# Designing a minibinder for 6-deoxy-6-sulfogluconolactonase

The target is 6-deoxy-6-sulfogluconolactonase from Pseudomonas putida.

Target sequence: MNETLKCVVRQPSVLGECPVWSVREQVLYWADILAGRLHRLDPRDGSVSTLQLPEELGCFGLREQGGFIVALRSGIYLLDAHGQLGERLAENPTGAEHSRFNDGRVDPWGRFWAGTLWQPRDRNGGQLLRVDAEHRAQVMAGDVMVSNGLAFSPDRAWAYHSDTPNHVLYRYPLDEDGQPGTRQLLREFARGSGGRPDGAAFDSAGCYWSAQFDGGRVLRLSPDGQVLDEIQLPTRWPTMVAFGGEDLRTLYITSSRENRSAEELADWPLSGCVFATRVNVPGCAEPLFAG

Starting binder sequence: MSELLEYIREKAKEVKEVLEKIGGSFADMMESVEEKLEDIEEDDKDELDEIADYVDNIMEAEVGEDEELRKKARELYDAIRELLKR

This is the structural model for those sequences.
Amino acid sequence: MNETLKCVVRQPSVLGECPVWSVREQVLYWADILAGRLHRLDPRDGSVSTLQLPEELGCFGLREQGGFIVALRSGIYLLDAHGQLGERLAENPTGAEHSRFNDGRVDPWGRFWAGTLWQPRDRNGGQLLRVDAEHRAQVMAGDVMVSNGLAFSPDRAWAYHSDTPNHVLYRYPLDEDGQPGTRQLLREFARGSGGRPDGAAFDSAGCYWSAQFDGGRVLRLSPDGQVLDEIQLPTRWPTMVAFGGEDLRTLYITSSRENRSAEELADWPLSGCVFATRVNVPGCAEPLFAG
Amino acid sequence: MSELLEYIREKAKEVKEVLEKIGGSFADMMESVEEKLEDIEEDDKDELDEIADYVDNIMEAEVGEDEELRKKARELYDAIRELLKR
């Protein structure tokens, strides 16, 4: 058992995801996707508050002027700090009948990327959508079943991207404007007890921390995909990580209880909670959406 | 001993039969799973883990919204996980 690992939000999410640390507010935001809820934890007193959205919330980013850019099942919206939803900026490029947004984050250039999953799971129908500061939307990539693990290296040279049910981690070289080049396969993960690559974040040393869904662990990978470190968790279903705390050395880890039987949850009763642990390498401040 | 493995084999067949009624490509995947299960031993942990991953994917897919399929796939998945604990 990791002595420093703590359950910091005991009220479980069904599908906790998209943890985002706000440096300016010193709080953690995260989503309960299927419930359409955006949660806020103040680690100073442990309080949690919630904004209820009208649709499933796949992912979100923080805006420079306050509030959020959010990926709801139907599309991309702005959300103010009081929970008022604006007009739709872009539609779900994969189609809301058979798709929702899943993983996403703001890139170092201040643009919001949100990926979709293909619910039939019979082909690689998921896509990555980018929304820029002028609210222009563009599909940047596709050919994944479930878009996940999106993170931008601190040197701005790479976008990493996973496909969870296909057990693969890719990366894209980025040009000076953040446009992705030819996709490269970085690592295949064996099917089975080690898990499959879900959400992730880079640390400041350029290493990629990947939640291994159904593997009960977070892996720290070198830039070329070699396993450097591992954190074991009191759930089999971690979903994503974020670096937070004043020094960016607190790793927050979201998790899921979606589709788990009563027996599985009896074996892993903290599933759906948010965990935190201290780490030796700090993360990076999450960029803010420039629009 | 091998009773749980025989139960797993029977459940895999039932899941495939429901998938054949629904249509789509998962029935072919389950036929391959059935073939693997005929040759598998109770201590083939890696292969059992792999099969559980395929069954979990079926439950997470749209076909998993079908009540009969979800029930049978859940029974199969739980049996595989029980065998893996041994």

All structures and effects on binding described here are computed predictions, not laboratory measurements.

## Helix 4 and its neighbours

The first candidate is D78E, in the binder's helix 4, where the aspartate lies near a like charge, target E263. In silico, this should leave affinity about where it is, so the starting design remains the parent sequence. The glutamate now lies near target E264, and the longer side chain has probably just exchanged one repulsion for another.

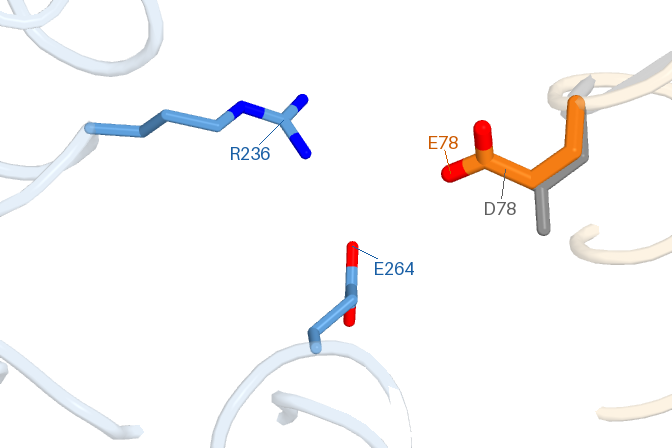
D78E near target R236 and E264, with the old binder laid onto the new pose, the old side chain gray, the new one orange and target residues blue. These views use one predicted model apiece and draw its polar contacts as dashes; a bond that most other predictions lack is treated as absent in the text.

Next comes A61H/R81N. Binder A61, in the loop after helix 3, rests against target R121, while binder R81 sits near another positive charge, target R236. Given these mutations, the model expects diminished binding, and neither is kept. The histidine meets target P120 and hydrogen-bonds through its backbone to target N259, and the asparagine touches target G192. But the pose shifts, and binder F26 loses its contact with target R121. Extra bulk at 61 may be responsible, though the two changes cannot be separated.

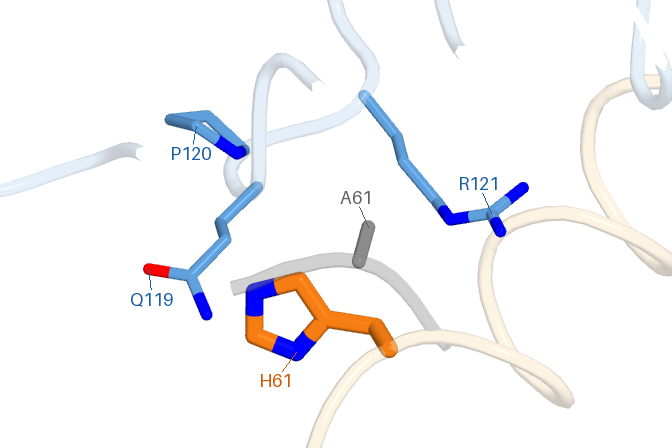
A61H with target Q119, P120 and R121.

R81K changes only the arginine beside target R236. In this variant, the predicted association is about as strong as in the parent sequence, which stays in place. Lysine puts the same charge next to the same target arginine, so any repulsion presumably persists.

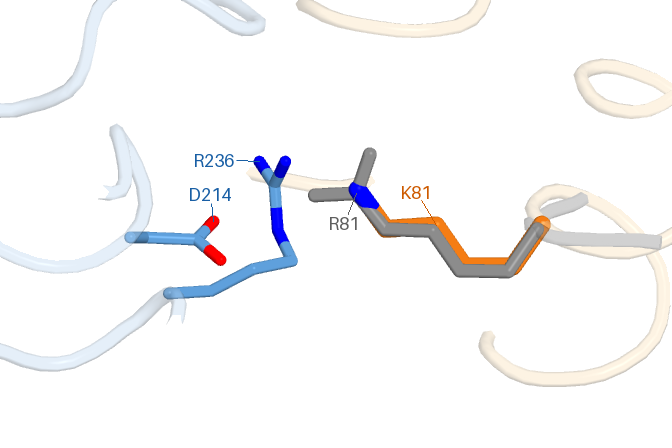
R81K with target D214 and R236.

D49I/D78E combines the glutamate near the target's acidic patch with a mutation in helix 3, where binder D49 lies against target G192 and S193 and hydrogen-bonds to the serine's backbone. The computed consequence is that binding worsens, and the pair is dropped. Isoleucine contacts target R191 instead, binder E53's future site is disturbed as D53 loses its hydrogen bond to target H167, and E78 again approaches target E264. Since D78E alone makes little difference, the likely cause is the branched isoleucine fitting poorly against this loop.

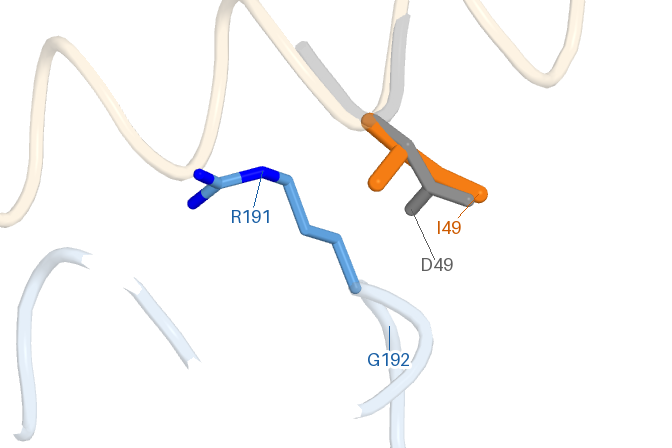
D49I with target R191 and G192, the old binder laid onto the new pose.

## Helix 3 and the loop that follows

D53Y replaces a binder aspartate that forms salt bridges with target R191 and R196 and a hydrogen bond with target H167, while lying close to target D214. In silico, the mutation should lower affinity sharply, and it is discarded. The tyrosine lies against target H167 and both arginines, with hydrogen bonds to R191 and the backbone of target P165. That looks respectable, but the salt bridges are gone, and a neutral ring apparently cannot replace a carboxylate between these positive charges.

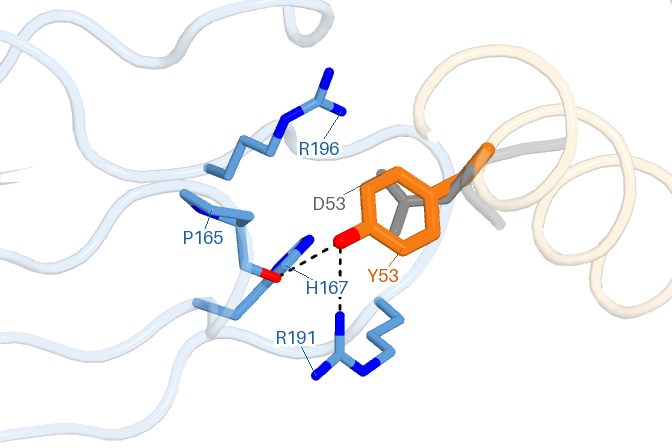
D53Y with target P165, H167, R191 and R196.

A61L returns to the loop alanine that touches target R121. Given this mutation, the model expects greatly diminished binding, so the alanine stays. The binder can no longer be placed with confidence, leaving no new contacts to interpret. Together with the histidine candidate, this suggests that there is little room at 61.

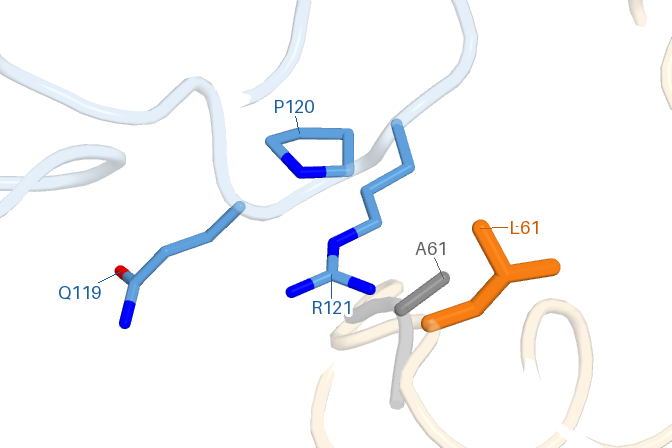
A61L with target Q119, P120 and R121.

N57P changes a helix 3 asparagine that hydrogen-bonds to target R121. In this variant, predicted binding is far weaker than in the parent sequence, and the mutation is rejected. Again, no reliable binding position emerges. Proline lacks both the asparagine's amide and the backbone NH that a helix needs, so it probably distorts the helix that carries much of the interface.

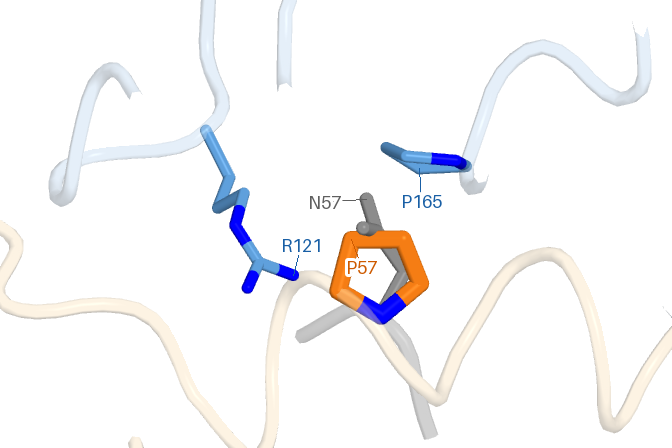
N57P with target R121 and P165.

In D49G/E50R, the binder gives up the aspartate against target G192 and S193 and the glutamate against target R191. The modelled result is that binding worsens greatly, and neither mutation is retained. Glycine makes no lasting contact, the new arginine only grazes target R191, and binder Y54 loses touch with that residue too. Glycine may loosen the helix, and arginine may be repelled by R191, but this candidate cannot tell us which matters more.

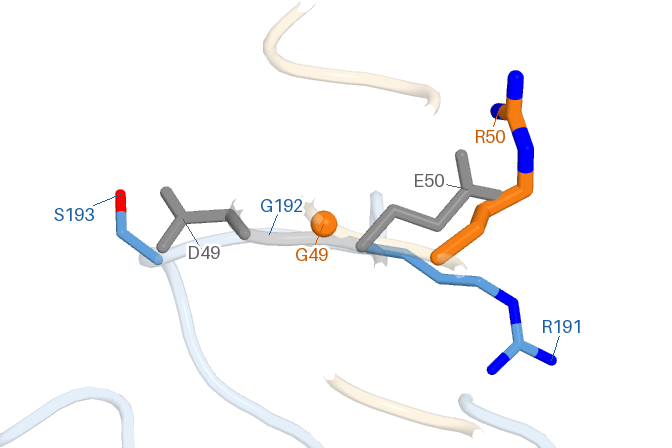
D49G/E50R with target R191, G192 and S193.

Y54V/E62D shortens two binder side chains. Y54 rests on target R191, while E62 lies along target H98, Q119 and P120, hydrogen-bonding to the histidine and pairing backbone to backbone with Q119. In silico, the pair should reduce affinity substantially, so the parent sequence is unchanged. Valine has no consistent partner, and aspartate holds on to Q119 but loses H98 and P120. Both seem too short for their sites, though their separate costs are unknown.

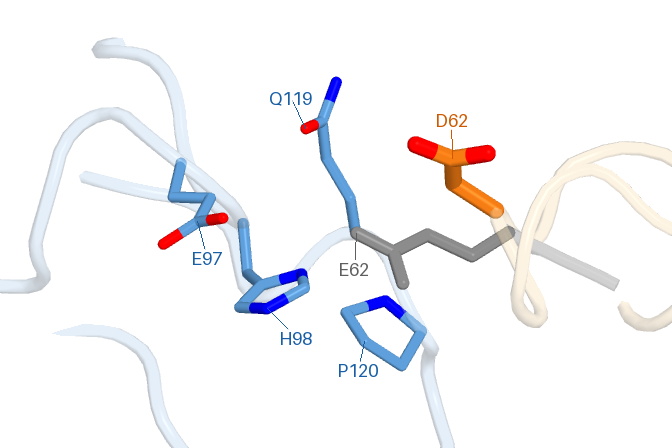
E62D with target E97, H98, Q119 and P120.

## Around target R191, G192 and R196

D53E/G64A lengthens the binder's acid between target H167, R191 and R196 and adds a methyl group to a loop glycine that has no regular target contact. Given these mutations, the model expects improved binding, and this candidate becomes the parent sequence. E53 keeps the salt bridges and the histidine hydrogen bond, now lies against H167 and R196, and no longer sits close to target D214. Binder Y77 also gains a hydrogen bond to target E264. The extra reach plausibly places the charge better. A64 still makes no steady contact, but it could help by stiffening the loop, so the credit cannot go to E53 alone.

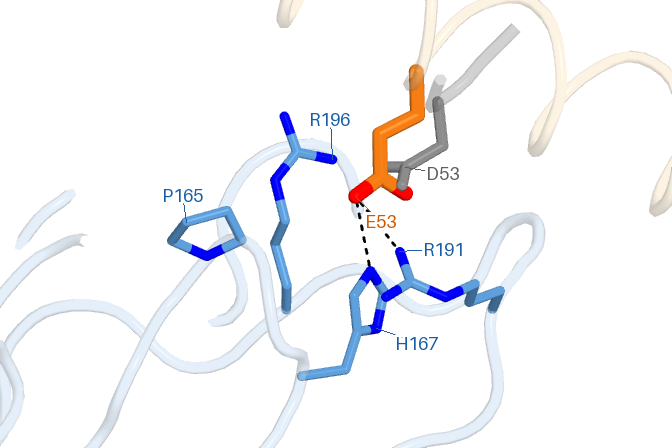
D53E with target P165, H167, R191 and R196.

E53V then replaces that glutamate, with its bonds to target H167, R191 and R196. In this variant, the computed interaction is weaker than in the parent sequence, so E53 is retained. Valine merely brushes the surrounding target residues. As with tyrosine, the simplest reading is that this site needs a negative charge.

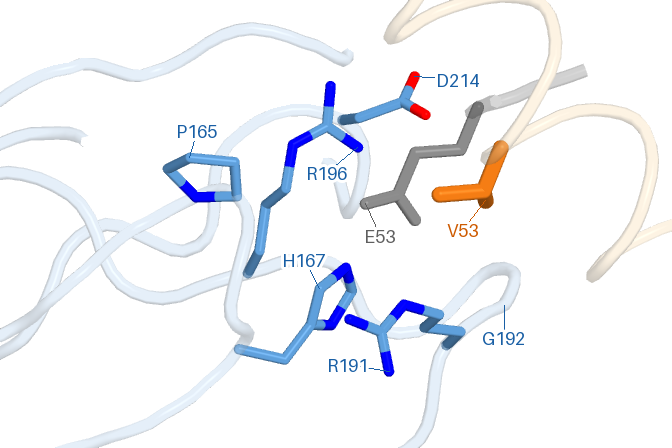
E53V with target P165, H167, R191, G192, R196 and D214.

D49A trims a binder aspartate that, in the current parent sequence, touches target G192 and S193 and forms a salt bridge with target R236. Here the prediction is that binding improves, and the mutation is carried forward. Alanine keeps only the G192 contact, but binder D46 gains a hydrogen bond to target S193, binder Y54 settles against target R191, and binder E62 adds a hydrogen bond to target Q119. A small residue that favors the helix may seat the binder better, without the bulk of isoleucine or the flexibility of glycine.

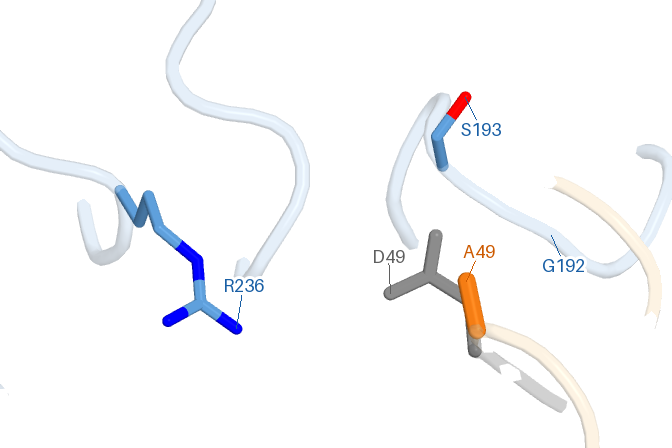
D49A with target G192, S193 and R236.

## The flanks of the interface

F26H alters a phenylalanine in the binder's helix 2 that leans on target R121. In silico, it should not appreciably alter affinity, and the parent sequence keeps F26. Histidine preserves the contact and adds a hydrogen bond to the backbone of target P120. Either flat ring seems to serve, and the new bond may only repay the cost of taking a polar group out of water.

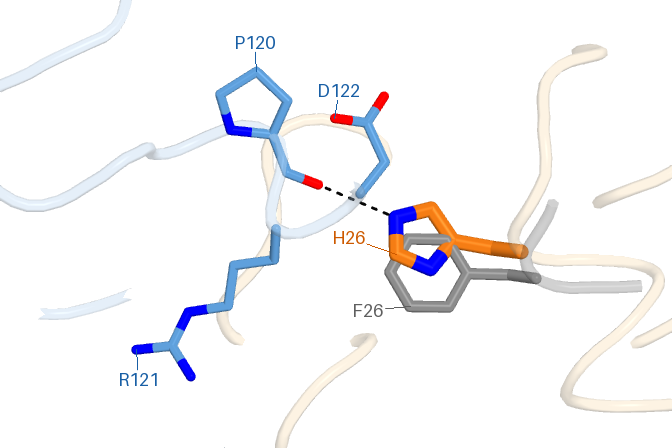
F26H with target P120, R121 and D122.

K85F replaces a lysine near the binder's C terminus that forms salt bridges with target E263 and D267. Given this mutation, the model expects reduced binding, so the lysine stays. Phenylalanine makes only glancing contact with target R236. Binder R81 picks up a salt bridge to target E264, but that apparently does not make up for losing the lysine's charge at this acidic patch.

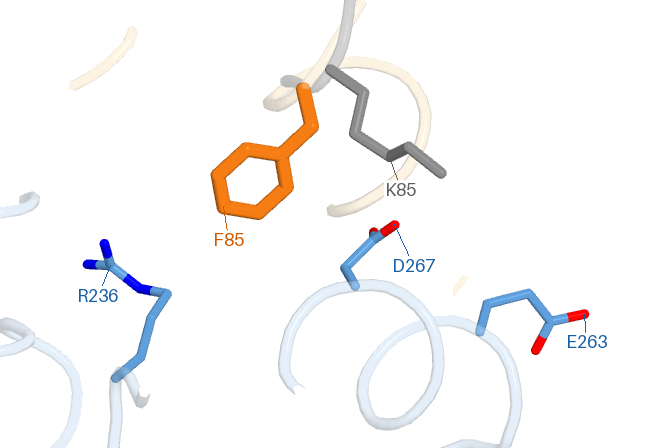
K85F with target R236, E263 and D267.

E60Y changes a glutamate at the end of the binder's helix 3 that lies against target R121 and forms a salt bridge with it. In this variant, predicted binding is stronger than in the parent sequence, which it replaces. Tyrosine keeps the R121 contact and extends to target F213, E258 and N259, while neighbouring binder M59 gains a backbone hydrogen bond to N259. The ring probably covers enough surface to outweigh the lost salt bridge and several lost hydrogen bonds, including the one from binder N57 to target R121.

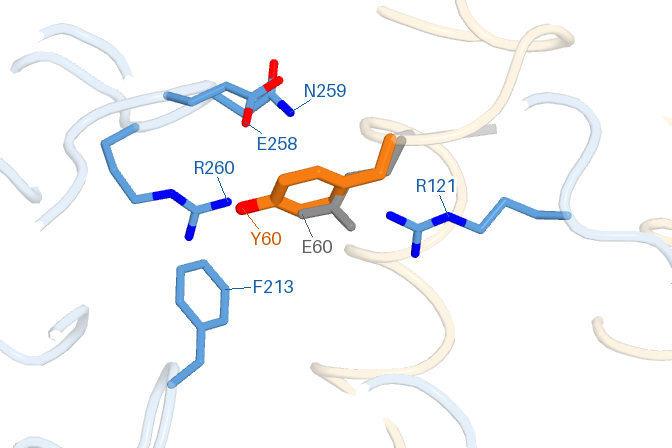
E60Y with target R121, F213, E258, N259 and R260.

D46L changes a helix 3 aspartate that now only skims target G192 and S193. The modelled effect is that binding holds about steady, and the mutation is not adopted. Leucine is just as loosely engaged with those residues and with target R191, so this position probably lies too far out for its chemistry to matter much.

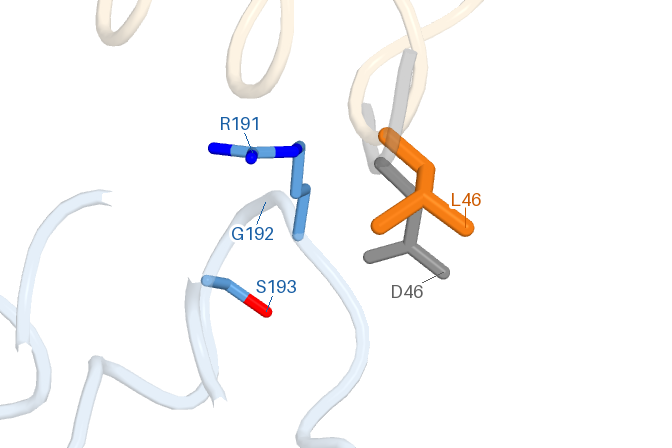
D46L with target R191, G192 and S193.

## The assembled interface

The best design carries D49A/D53E/E60Y/G64A. It is predicted to bind far better than the starting design, with a confidently modelled interface.

Final binder sequence: MSELLEYIREKAKEVKEVLEKIGGSFADMMESVEEKLEDIEEDDKDELAEIAEYVDNIMYAEVAEDEELRKKARELYDAIRELLKR

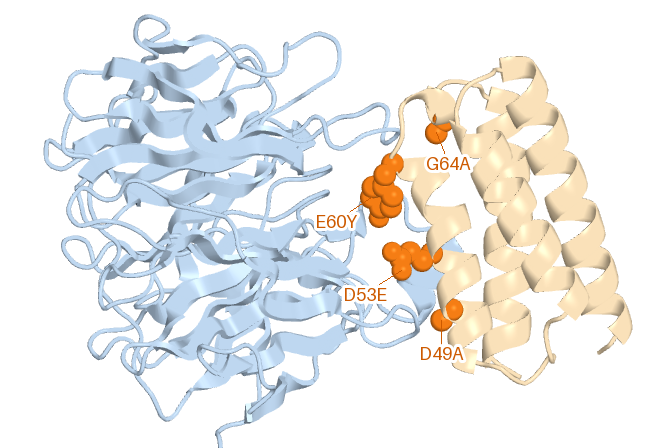
The final complex, with the target pale blue, the binder pale orange and the side chains that differ from the start as orange spheres.

The predictions favor an unbroken helix 3 with an acid at binder position 53, facing target H167, R191 and R196. Glutamate, introduced along with A64, does best there, while tyrosine and valine fare poorly. At binder position 60, they favor a tyrosine spanning target R121, F213, E258 and N259, even at the cost of a salt bridge. Alanine is preferred at binder position 49, against target G192, and at 61, against target R121.

Around these, the modelled interface uses binder E50 and Y54 on target R191, binder D56 on target R260, and the full reach of binder E62 toward target H98. These are sensible to keep, although none is tested alone. Helix 4 meets the target's acidic patch, with R74 and Y77 at target E264 and a positive charge favored at 85, opposite target D267. Binder positions 26, 46, 78 and 81 tolerate the single substitutions tried, without a clear predicted gain.

The predictions argue against removing the charge at 53 or 85, adding bulk at 49 or 61, and putting proline at 57. They also disfavor glycine at 49 combined with arginine at 50, and shortening 54 and 62 together.